# Side-chain chemistry of a minibinder against a bacterial nucleoside diphosphate kinase regulator

This site on the bacterial nucleoside diphosphate kinase regulator poses a mixed chemical problem. Its strands expose isoleucine and valine beside arginines, while its loops present aspartates and polar backbone groups. A binder must cover the nonpolar surface without leaving polar groups buried and unpaired.

Target sequence: MDPQTTMTSAKRRLRTPKIVISSDYLARIEALAENAMYRNPSLAQKLLKEVARARIAKADKMPETAVSIGSTVTYRDEDTAQEIRIVLVFPSDADISQRKVSLMTPIGVALLGLSQGDSFHWETIDKQHRTLTVLNVSQPDQPETKGS

Starting 94-residue minibinder: SSEEEKLVEILAKLVMNYFGFKNKKKIKRILREALNDPERKKKLYEIAEEIKEVFEKYGSGEISEEEYEFLYDKAMFKMWVLLEEVLEEEEENQ

Modelled complex:
Amino acid sequence: MDPQTTMTSAKRRLRTPKIVISSDYLARIEALAENAMYRNPSLAQKLLKEVARARIAKADKMPETAVSIGSTVTYRDEDTAQEIRIVLVFPSDADISQRKVSLMTPIGVALLGLSQGDSFHWETIDKQHRTLTVLNVSQPDQPETKGS
Amino acid sequence: SSEEEKLVEILAKLVMNYFGFKNKKKIKRILREALNDPERKKKLYEIAEEIKEVFEKYGSGEISEEEYEFLYDKAMFKMWVLLEEVLEEEEENQ
Repeated sequence: MDPQTTMTSAKRRLRTPKIVISSDYLARIEALAENAMYRNPSLAQKLLKEVARARIAKADKMPETAVSIGSTVTYRDEDTAQEIRIVLVFPSDADISQRKVSLMTPIGVALLGLSQGDSFHWETIDKQHRTLTVLNVSQPDQPETKGS
Repeated sequence: SSEEEKLVEILAKLVMNYFGFKNKKKIKRILREALNDPERKKKLYEIAEEIKEVFEKYGSGEISEEEYEFLYDKAMFKMWVLLEEVLEEEEENQ
């Protein structure tokens, strides 16, 4: 029933759904990852991998509950029961006082394209594990574009 | 104090790099506010020690890069929760 365990990677998944990326942001996300390859190749490669397998949707076809640029995401760390709220943004818009966190961070890459109710689970070889559950996704009243 | 300011400088750089923030002065201000509260100060020092331990274990080869990333992520999200608590308290007192 579980042939995926033969990969024996450092990461165990309950389910790895394809993420959904808005066509409005695709080229910019790809450029961001490519530009980050020098400074943070591990994270850049992870982002490019997720983008490569993603479903691409036009903006008016994006699910209301999918995490995208500009989304406010509440998630729970199931290990600590702590709930955390962030706004996912491009790096130039990051601002701690507004809880705006760059996509080009480990949490940003992990959350991009997940949907409300999705869980992300990973486990190290030493059996340290973490599960994050997306509790709520809300979209901005206005599109996240320049000048907004 | 001088030791507290050294800690604030170190932690601010780590927070900026991890979360992609650009305004170090703003991060340092929030960290100083956390240090003014005894309970938050205790949590901040606990997080700082956790980060130090992760760096030491990675530098000695005791843990892998994957384990380092996992443990560092965990510590930094504890940091995020602490900083958000400070920001929320400031907003309530405005």

All structures here are modeled, and every binding outcome is a prediction drawn from them rather than a measurement. Each design is compared with the template, the best design so far, and its mutations are carried forward only if it improves on that template.

## 1. Glutamate 91 to threonine

Glu91, in binder helix 4, forms a salt bridge with target Arg99. With threonine here, predicted binding gets worse. The model cannot place the mutant reliably, but a short, neutral side chain presumably forfeits the charge pair.

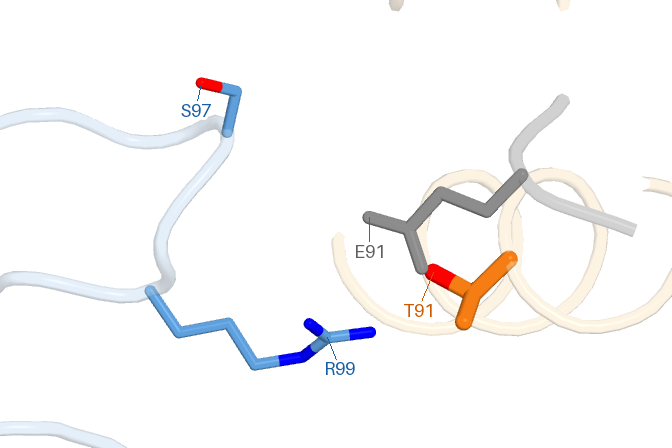
Glutamate 91 to threonine near target Ser97 and Arg99, with the old side chain gray, the new one orange and target residues blue. The close-ups each come from a single predicted structure, whose polar contacts are dashed; a bond that most other predictions lack is treated as absent in the text.

## 2. Phenylalanine 21 to leucine

Phe21, in a binder loop, rests against target Ala94, Asp95 and Ile96. In this design, leucine renders the binder far less sticky toward the target in the prediction. No dependable complex emerges. Leucine is still hydrophobic, so the ring's size and flat shape probably matter.

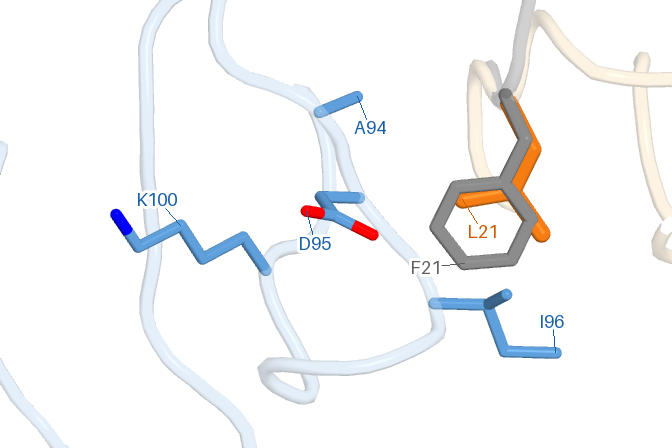
Phenylalanine 21 to leucine, with target Ala94, Asp95, Ile96 and Lys100.

## 3. Lysine 22 to asparagine and phenylalanine 70 to tyrosine

Binder loop residue Lys22 grazes target Pro91, while Phe70 in helix 4 contacts target Trp122, Thr124, Gln128, His129 and Arg130. The paired change helps predicted binding, and both mutations enter the template.

Asn22 lightly touches target Pro91, Ser92 and Ala94, and Tyr70 lies against target Gln128 and Arg130. Binder Glu66 also gains a hydrogen bond to the backbone of target Ile125. Neutral polar groups may suit these partly polar patches, although neither mutation can be credited alone.

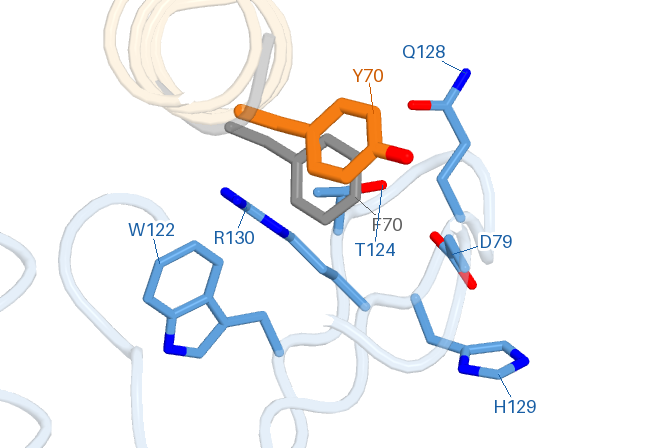
Phenylalanine 70 to tyrosine, with target residues including Trp122, Thr124, Gln128 and Arg130.

## 4. Tryptophan 80 to methionine

Trp80, in binder helix 4, spans target Ile84, Ile86, Arg99 and Val101. With methionine, predicted binding gets far better, and the mutation is carried forward.

Met80 keeps only the contact with target Ile84, and binder Glu84 loses its salt bridge to target Arg99. However, binder Asn22 gains hydrogen bonds to the backbone of target Ser92 and Ala94, and binder Tyr70 reaches target Trp122. A slimmer, flexible side chain may let the surrounding interface seat better.

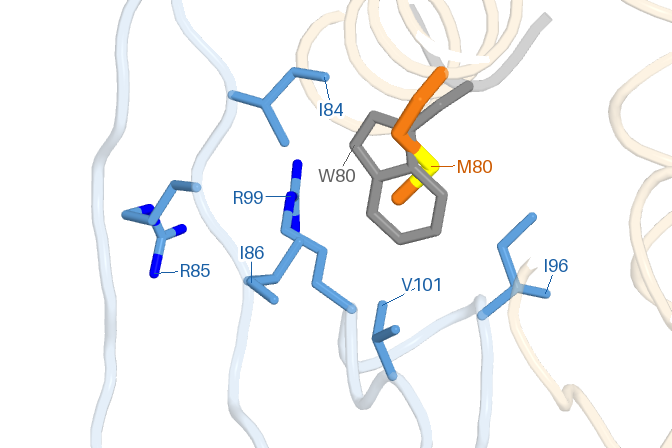
Tryptophan 80 to methionine, with target residues including Ile84, Ile86, Arg99 and Val101.

## 5. Isoleucine 27 to tryptophan

Ile27, in binder helix 2, sits against target Ile96. Tryptophan is predicted to make the binder far less sticky. The bound arrangement is uncertain, but the double ring plausibly crowds the binder side chains gathered around target Ile96.

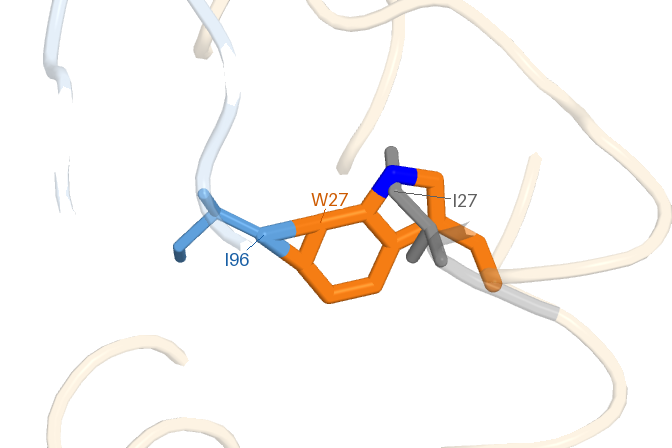
Isoleucine 27 to tryptophan, with target Ile96.

## 6. Glycine 20 to phenylalanine and asparagine 22 to tyrosine

In the binder loop, Gly20 skims target Pro91, Ala94, Ser102 and Thr105, and Asn22 hydrogen-bonds to the backbone of target Pro91, Ser92 and Ala94. The double change greatly hurts predicted binding. No trustworthy placement is found. Crowding at the glycine position, loss of the amide's hydrogen bonds, or both could be responsible.

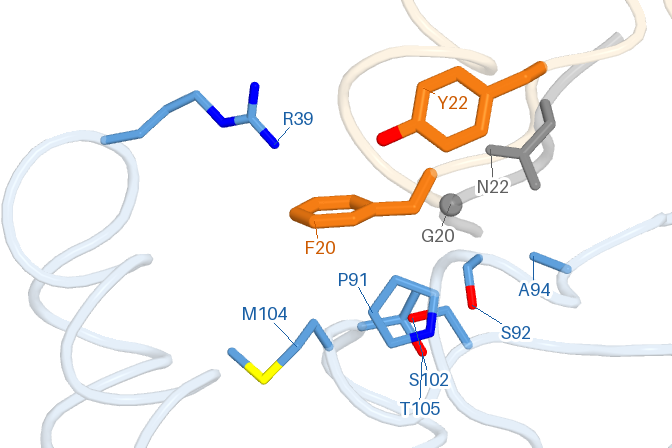
Glycine 20 to phenylalanine and asparagine 22 to tyrosine, with target residues including Pro91, Ser92, Ala94 and Ser102.

## 7. Lysine 74 to leucine

Lys74, in binder helix 4, lies against target Arg130. With leucine, computed binding gets far worse.

Leu74 retains that contact. Binder Tyr70 gains a hydrogen bond to target Asp79, while binder Asn22 loses its bond to target Ser92. These modest differences do not explain so large a decline.

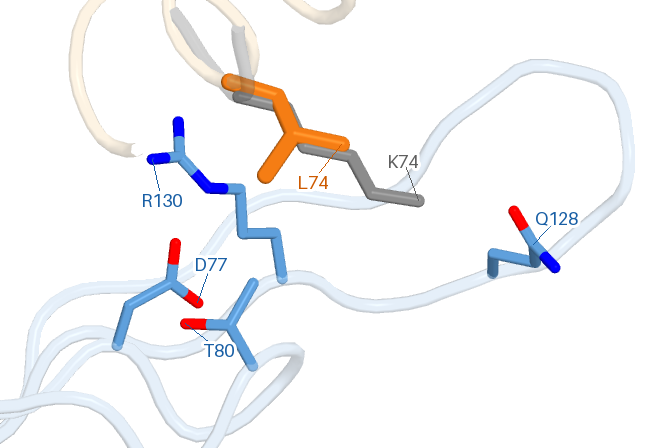
Lysine 74 to leucine, with target Asp77, Thr80, Gln128 and Arg130.

## 8. Isoleucine 27 to tyrosine

The template's Ile27 makes a nonpolar contact with target Ile96. In this design, tyrosine leaves the binder with far lower predicted affinity. The model settles on no reliable complex. As with tryptophan, a rigid ring may fit poorly where a branched aliphatic chain sits.

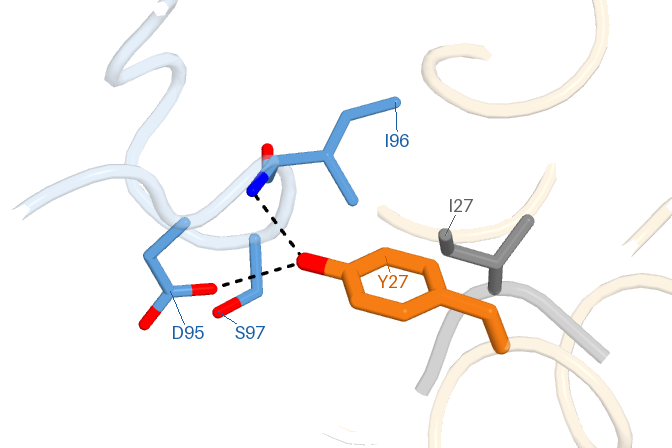
Isoleucine 27 to tyrosine, with target Asp95, Ile96 and Ser97.

## 9. Aspartate 73 to tyrosine and lysine 74 to glutamine

In binder helix 4, Asp73 contacts target Trp122 and Lys74 contacts target Arg130. The combined change hurts modeled binding.

Tyr73 meets target Tyr75, Trp122 and Leu132, while Gln74 only brushes target Asp77 and Thr80. The binder shifts, gaining contacts with target Glu123 and Ile125 but separating its Phe21 from target Val101 and its Tyr70 from target Thr124. New local packing seems to cost fit elsewhere, though the two mutations' effects cannot be separated.

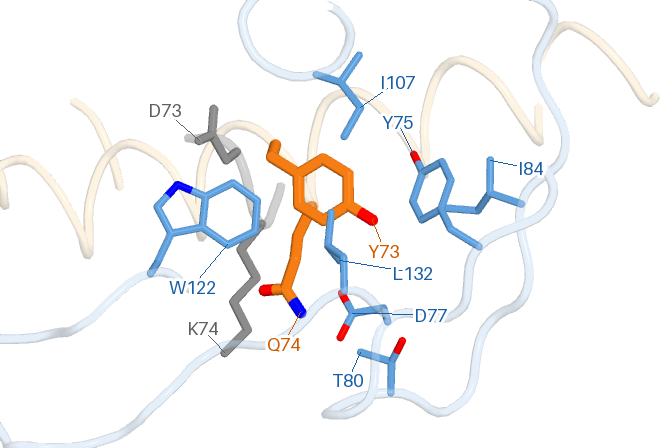
Aspartate 73 to tyrosine and lysine 74 to glutamine, with target residues including Tyr75, Asp77, Trp122 and Leu132.

## 10. Leucine 87 to isoleucine

Leu87, in binder helix 4, leans on target Ile96. With isoleucine, predicted binding stays about where it was, and the template keeps leucine. Ile87 touches the same target residue, which suggests that either isomer supplies adequate nonpolar surface.

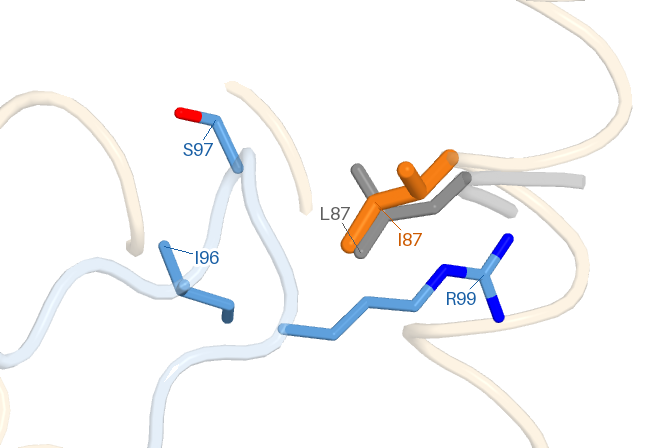
Leucine 87 to isoleucine, with target Ile96, Ser97 and Arg99.

## 11. Glutamate 91 to lysine

The template's Glu91 pairs with target Arg99. Lysine is expected to render the binder less sticky.

Lys91 brings positive charge near target Arg85. Binder Glu88 now forms a salt bridge with target Arg99, and binder Asn22 loses its bond to target Ser92. Taken with the threonine result, this suggests that negative charge is useful at position 91.

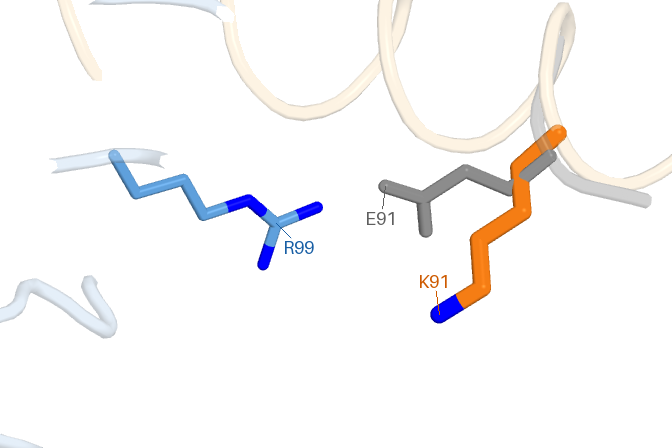
Glutamate 91 to lysine, with target Arg99.

## 12. Isoleucine 30 to valine

Ile30, in binder helix 2, also abuts target Ile96. The change to valine helps predicted binding and joins the template.

Val30 has no persistent target contact, and binder Leu83 eases away from target Ile96, while binder Glu84 gains contact with target Arg85. Removing one carbon may relieve crowding, but the contacts alone do not establish the cause.

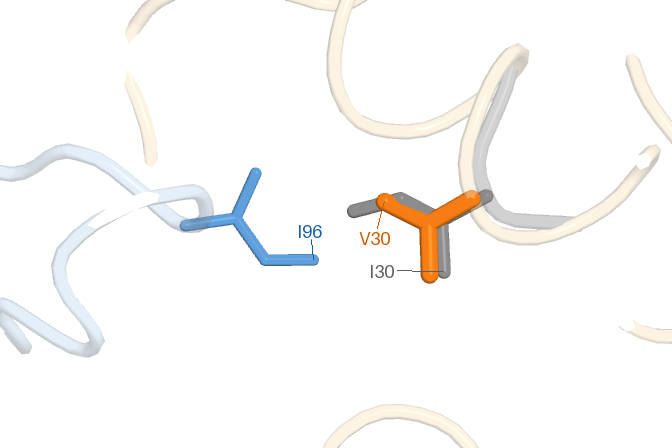
Isoleucine 30 to valine, with target Ile96.

## 13. Asparagine 22 to alanine and leucine 83 to lysine

Binder Asn22 bonds to the backbone of target Pro91, Ser92 and Ala94, and Leu83 in helix 4 just reaches target Ile96. With both replaced, predicted binding gets far worse. The docking is unresolved. Alanine cannot make the amide's hydrogen bonds, and lysine puts charge in a probably nonpolar environment, so either may contribute.

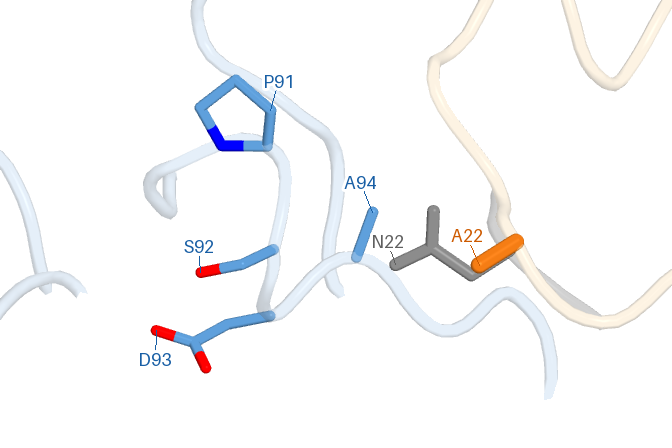
Asparagine 22 to alanine, with target Pro91, Ser92, Asp93 and Ala94.

## 14. Lysine 78 to proline

Lys78, within binder helix 4, makes glancing contact with target Gln82. In this design, proline renders the modeled binder less sticky.

Pro78 keeps that slight contact, and binder Asp73 gains a salt bridge to target Arg130, so the contacts do not account for the decline. Proline lacks a backbone amide hydrogen and probably strains the helix.

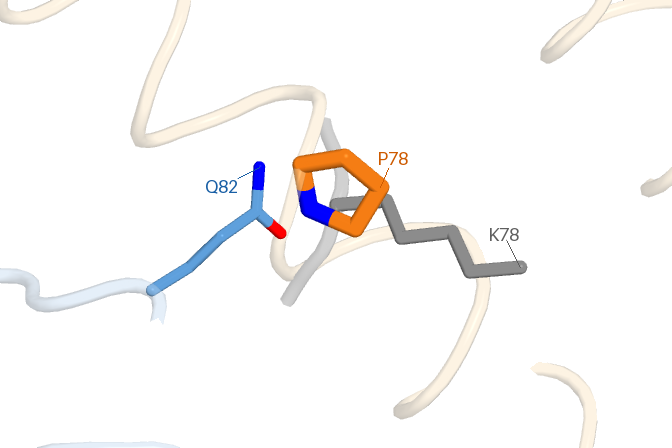
Lysine 78 to proline, with target Gln82.

## 15. Glutamate 66 to phenylalanine and glutamate 67 to arginine

Early in binder helix 4, Glu66 contacts target Ile125 and Glu67 lies near the like charge of target Asp126. The two-residue change severely hurts predicted binding.

Phe66 rests on target Thr124, Arg67 hydrogen-bonds to target Gln128, and binder Glu84 loses contact with target Arg85. Removing an apparent repulsion is therefore not enough. Glutamates often stabilize the start of a helix, which may matter here, but the cause is unclear.

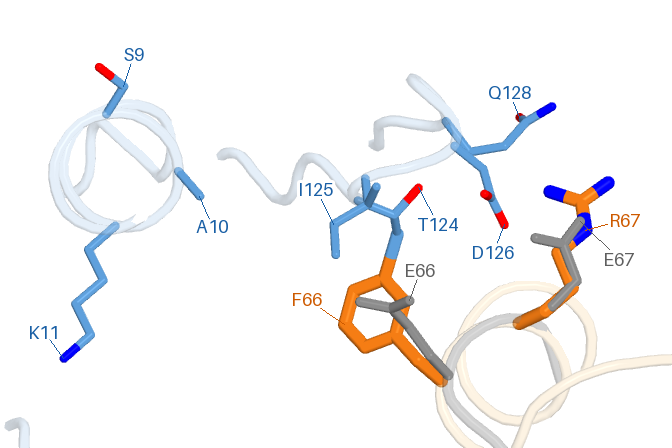
Glutamate 66 to phenylalanine and glutamate 67 to arginine, with target residues including Thr124, Ile125, Asp126 and Gln128.

## 16. Isoleucine 27 to phenylalanine

Binder Ile27 still meets target Ile96 in the template carrying Val30. With phenylalanine, computed binding gets far worse.

Phe27 preserves that contact, and binder Glu84 gains a salt bridge to target Arg99. However, binder Phe19 parts from target Val101 and binder Phe77 from target Leu132. Aromatic bulk may push other parts of the interface apart, consistent with the tryptophan and tyrosine results.

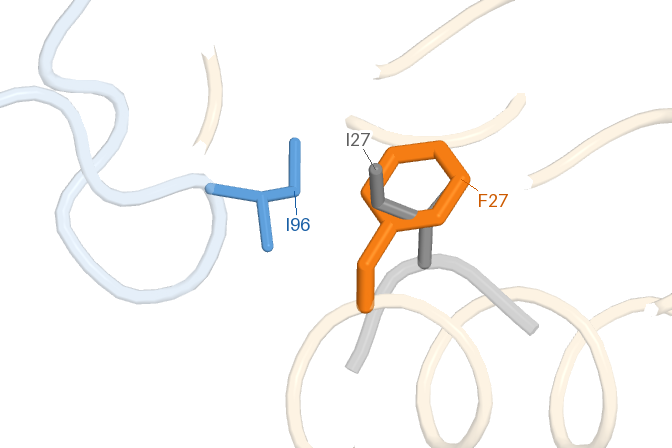
Isoleucine 27 to phenylalanine, with target Ile96.

## 17. Phenylalanine 19 to leucine and lysine 74 to arginine

Phe19, in binder helix 1, covers target Val101 and shares a backbone hydrogen bond with target Ser102. Binder Lys74 only grazes target Arg130. Together, the mutations are predicted to make the binder far less sticky. No credible bound structure results. Both preserve chemical class, so shape probably matters at one or both positions.

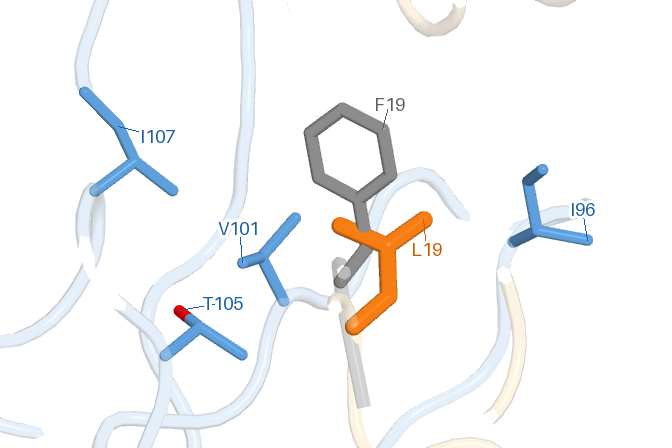
Phenylalanine 19 to leucine, with target Ile96, Val101, Thr105 and Ile107.

## The resulting binder and what the target favors

Design 12 is the best overall, with a confidently modeled interface and far better predicted binding than the start. It combines lysine 22 to asparagine, isoleucine 30 to valine, phenylalanine 70 to tyrosine and tryptophan 80 to methionine.

Final sequence: SSEEEKLVEILAKLVMNYFGFNNKKKIKRVLREALNDPERKKKLYEIAEEIKEVFEKYGSGEISEEEYEYLYDKAMFKMMVLLEEVLEEEEENQ

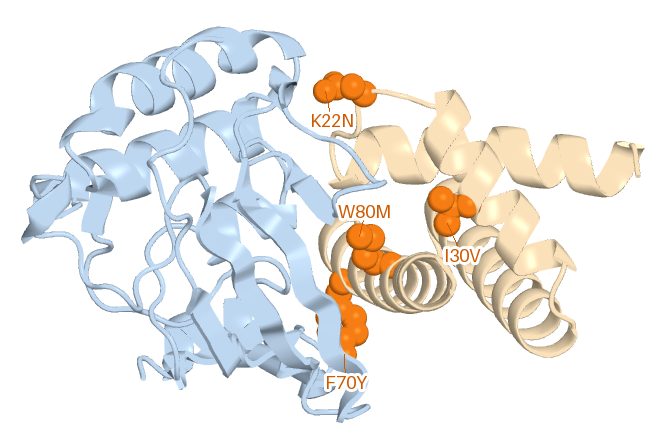
The final complex, with the target pale blue, the binder pale orange and side chains that differ from the start as orange spheres.

The predictions favor closely fitted nonpolar groups around target Ile96 and Val101: binder Phe19 and Phe21, isoleucine at 27, and leucine or isoleucine at 87. Binder Phe77, Met80 and Val81 cover target Ile84, although positions 77 and 81 are untested. Smaller side chains are preferred at 30 and 80, even at the expense of direct contacts.

Among polar groups, the favored design has Asn22 bonding to the target's loop backbone and Tyr70 beside target Gln128 and Arg130, two mutations supported only as a pair. The predictions also favor keeping binder Lys74 and an acidic residue at 91 facing target Arg99. They disfavor aromatic rings at 27, leucine at 21 or 74, proline at 78, and bulky rings introduced together at 20 and 22.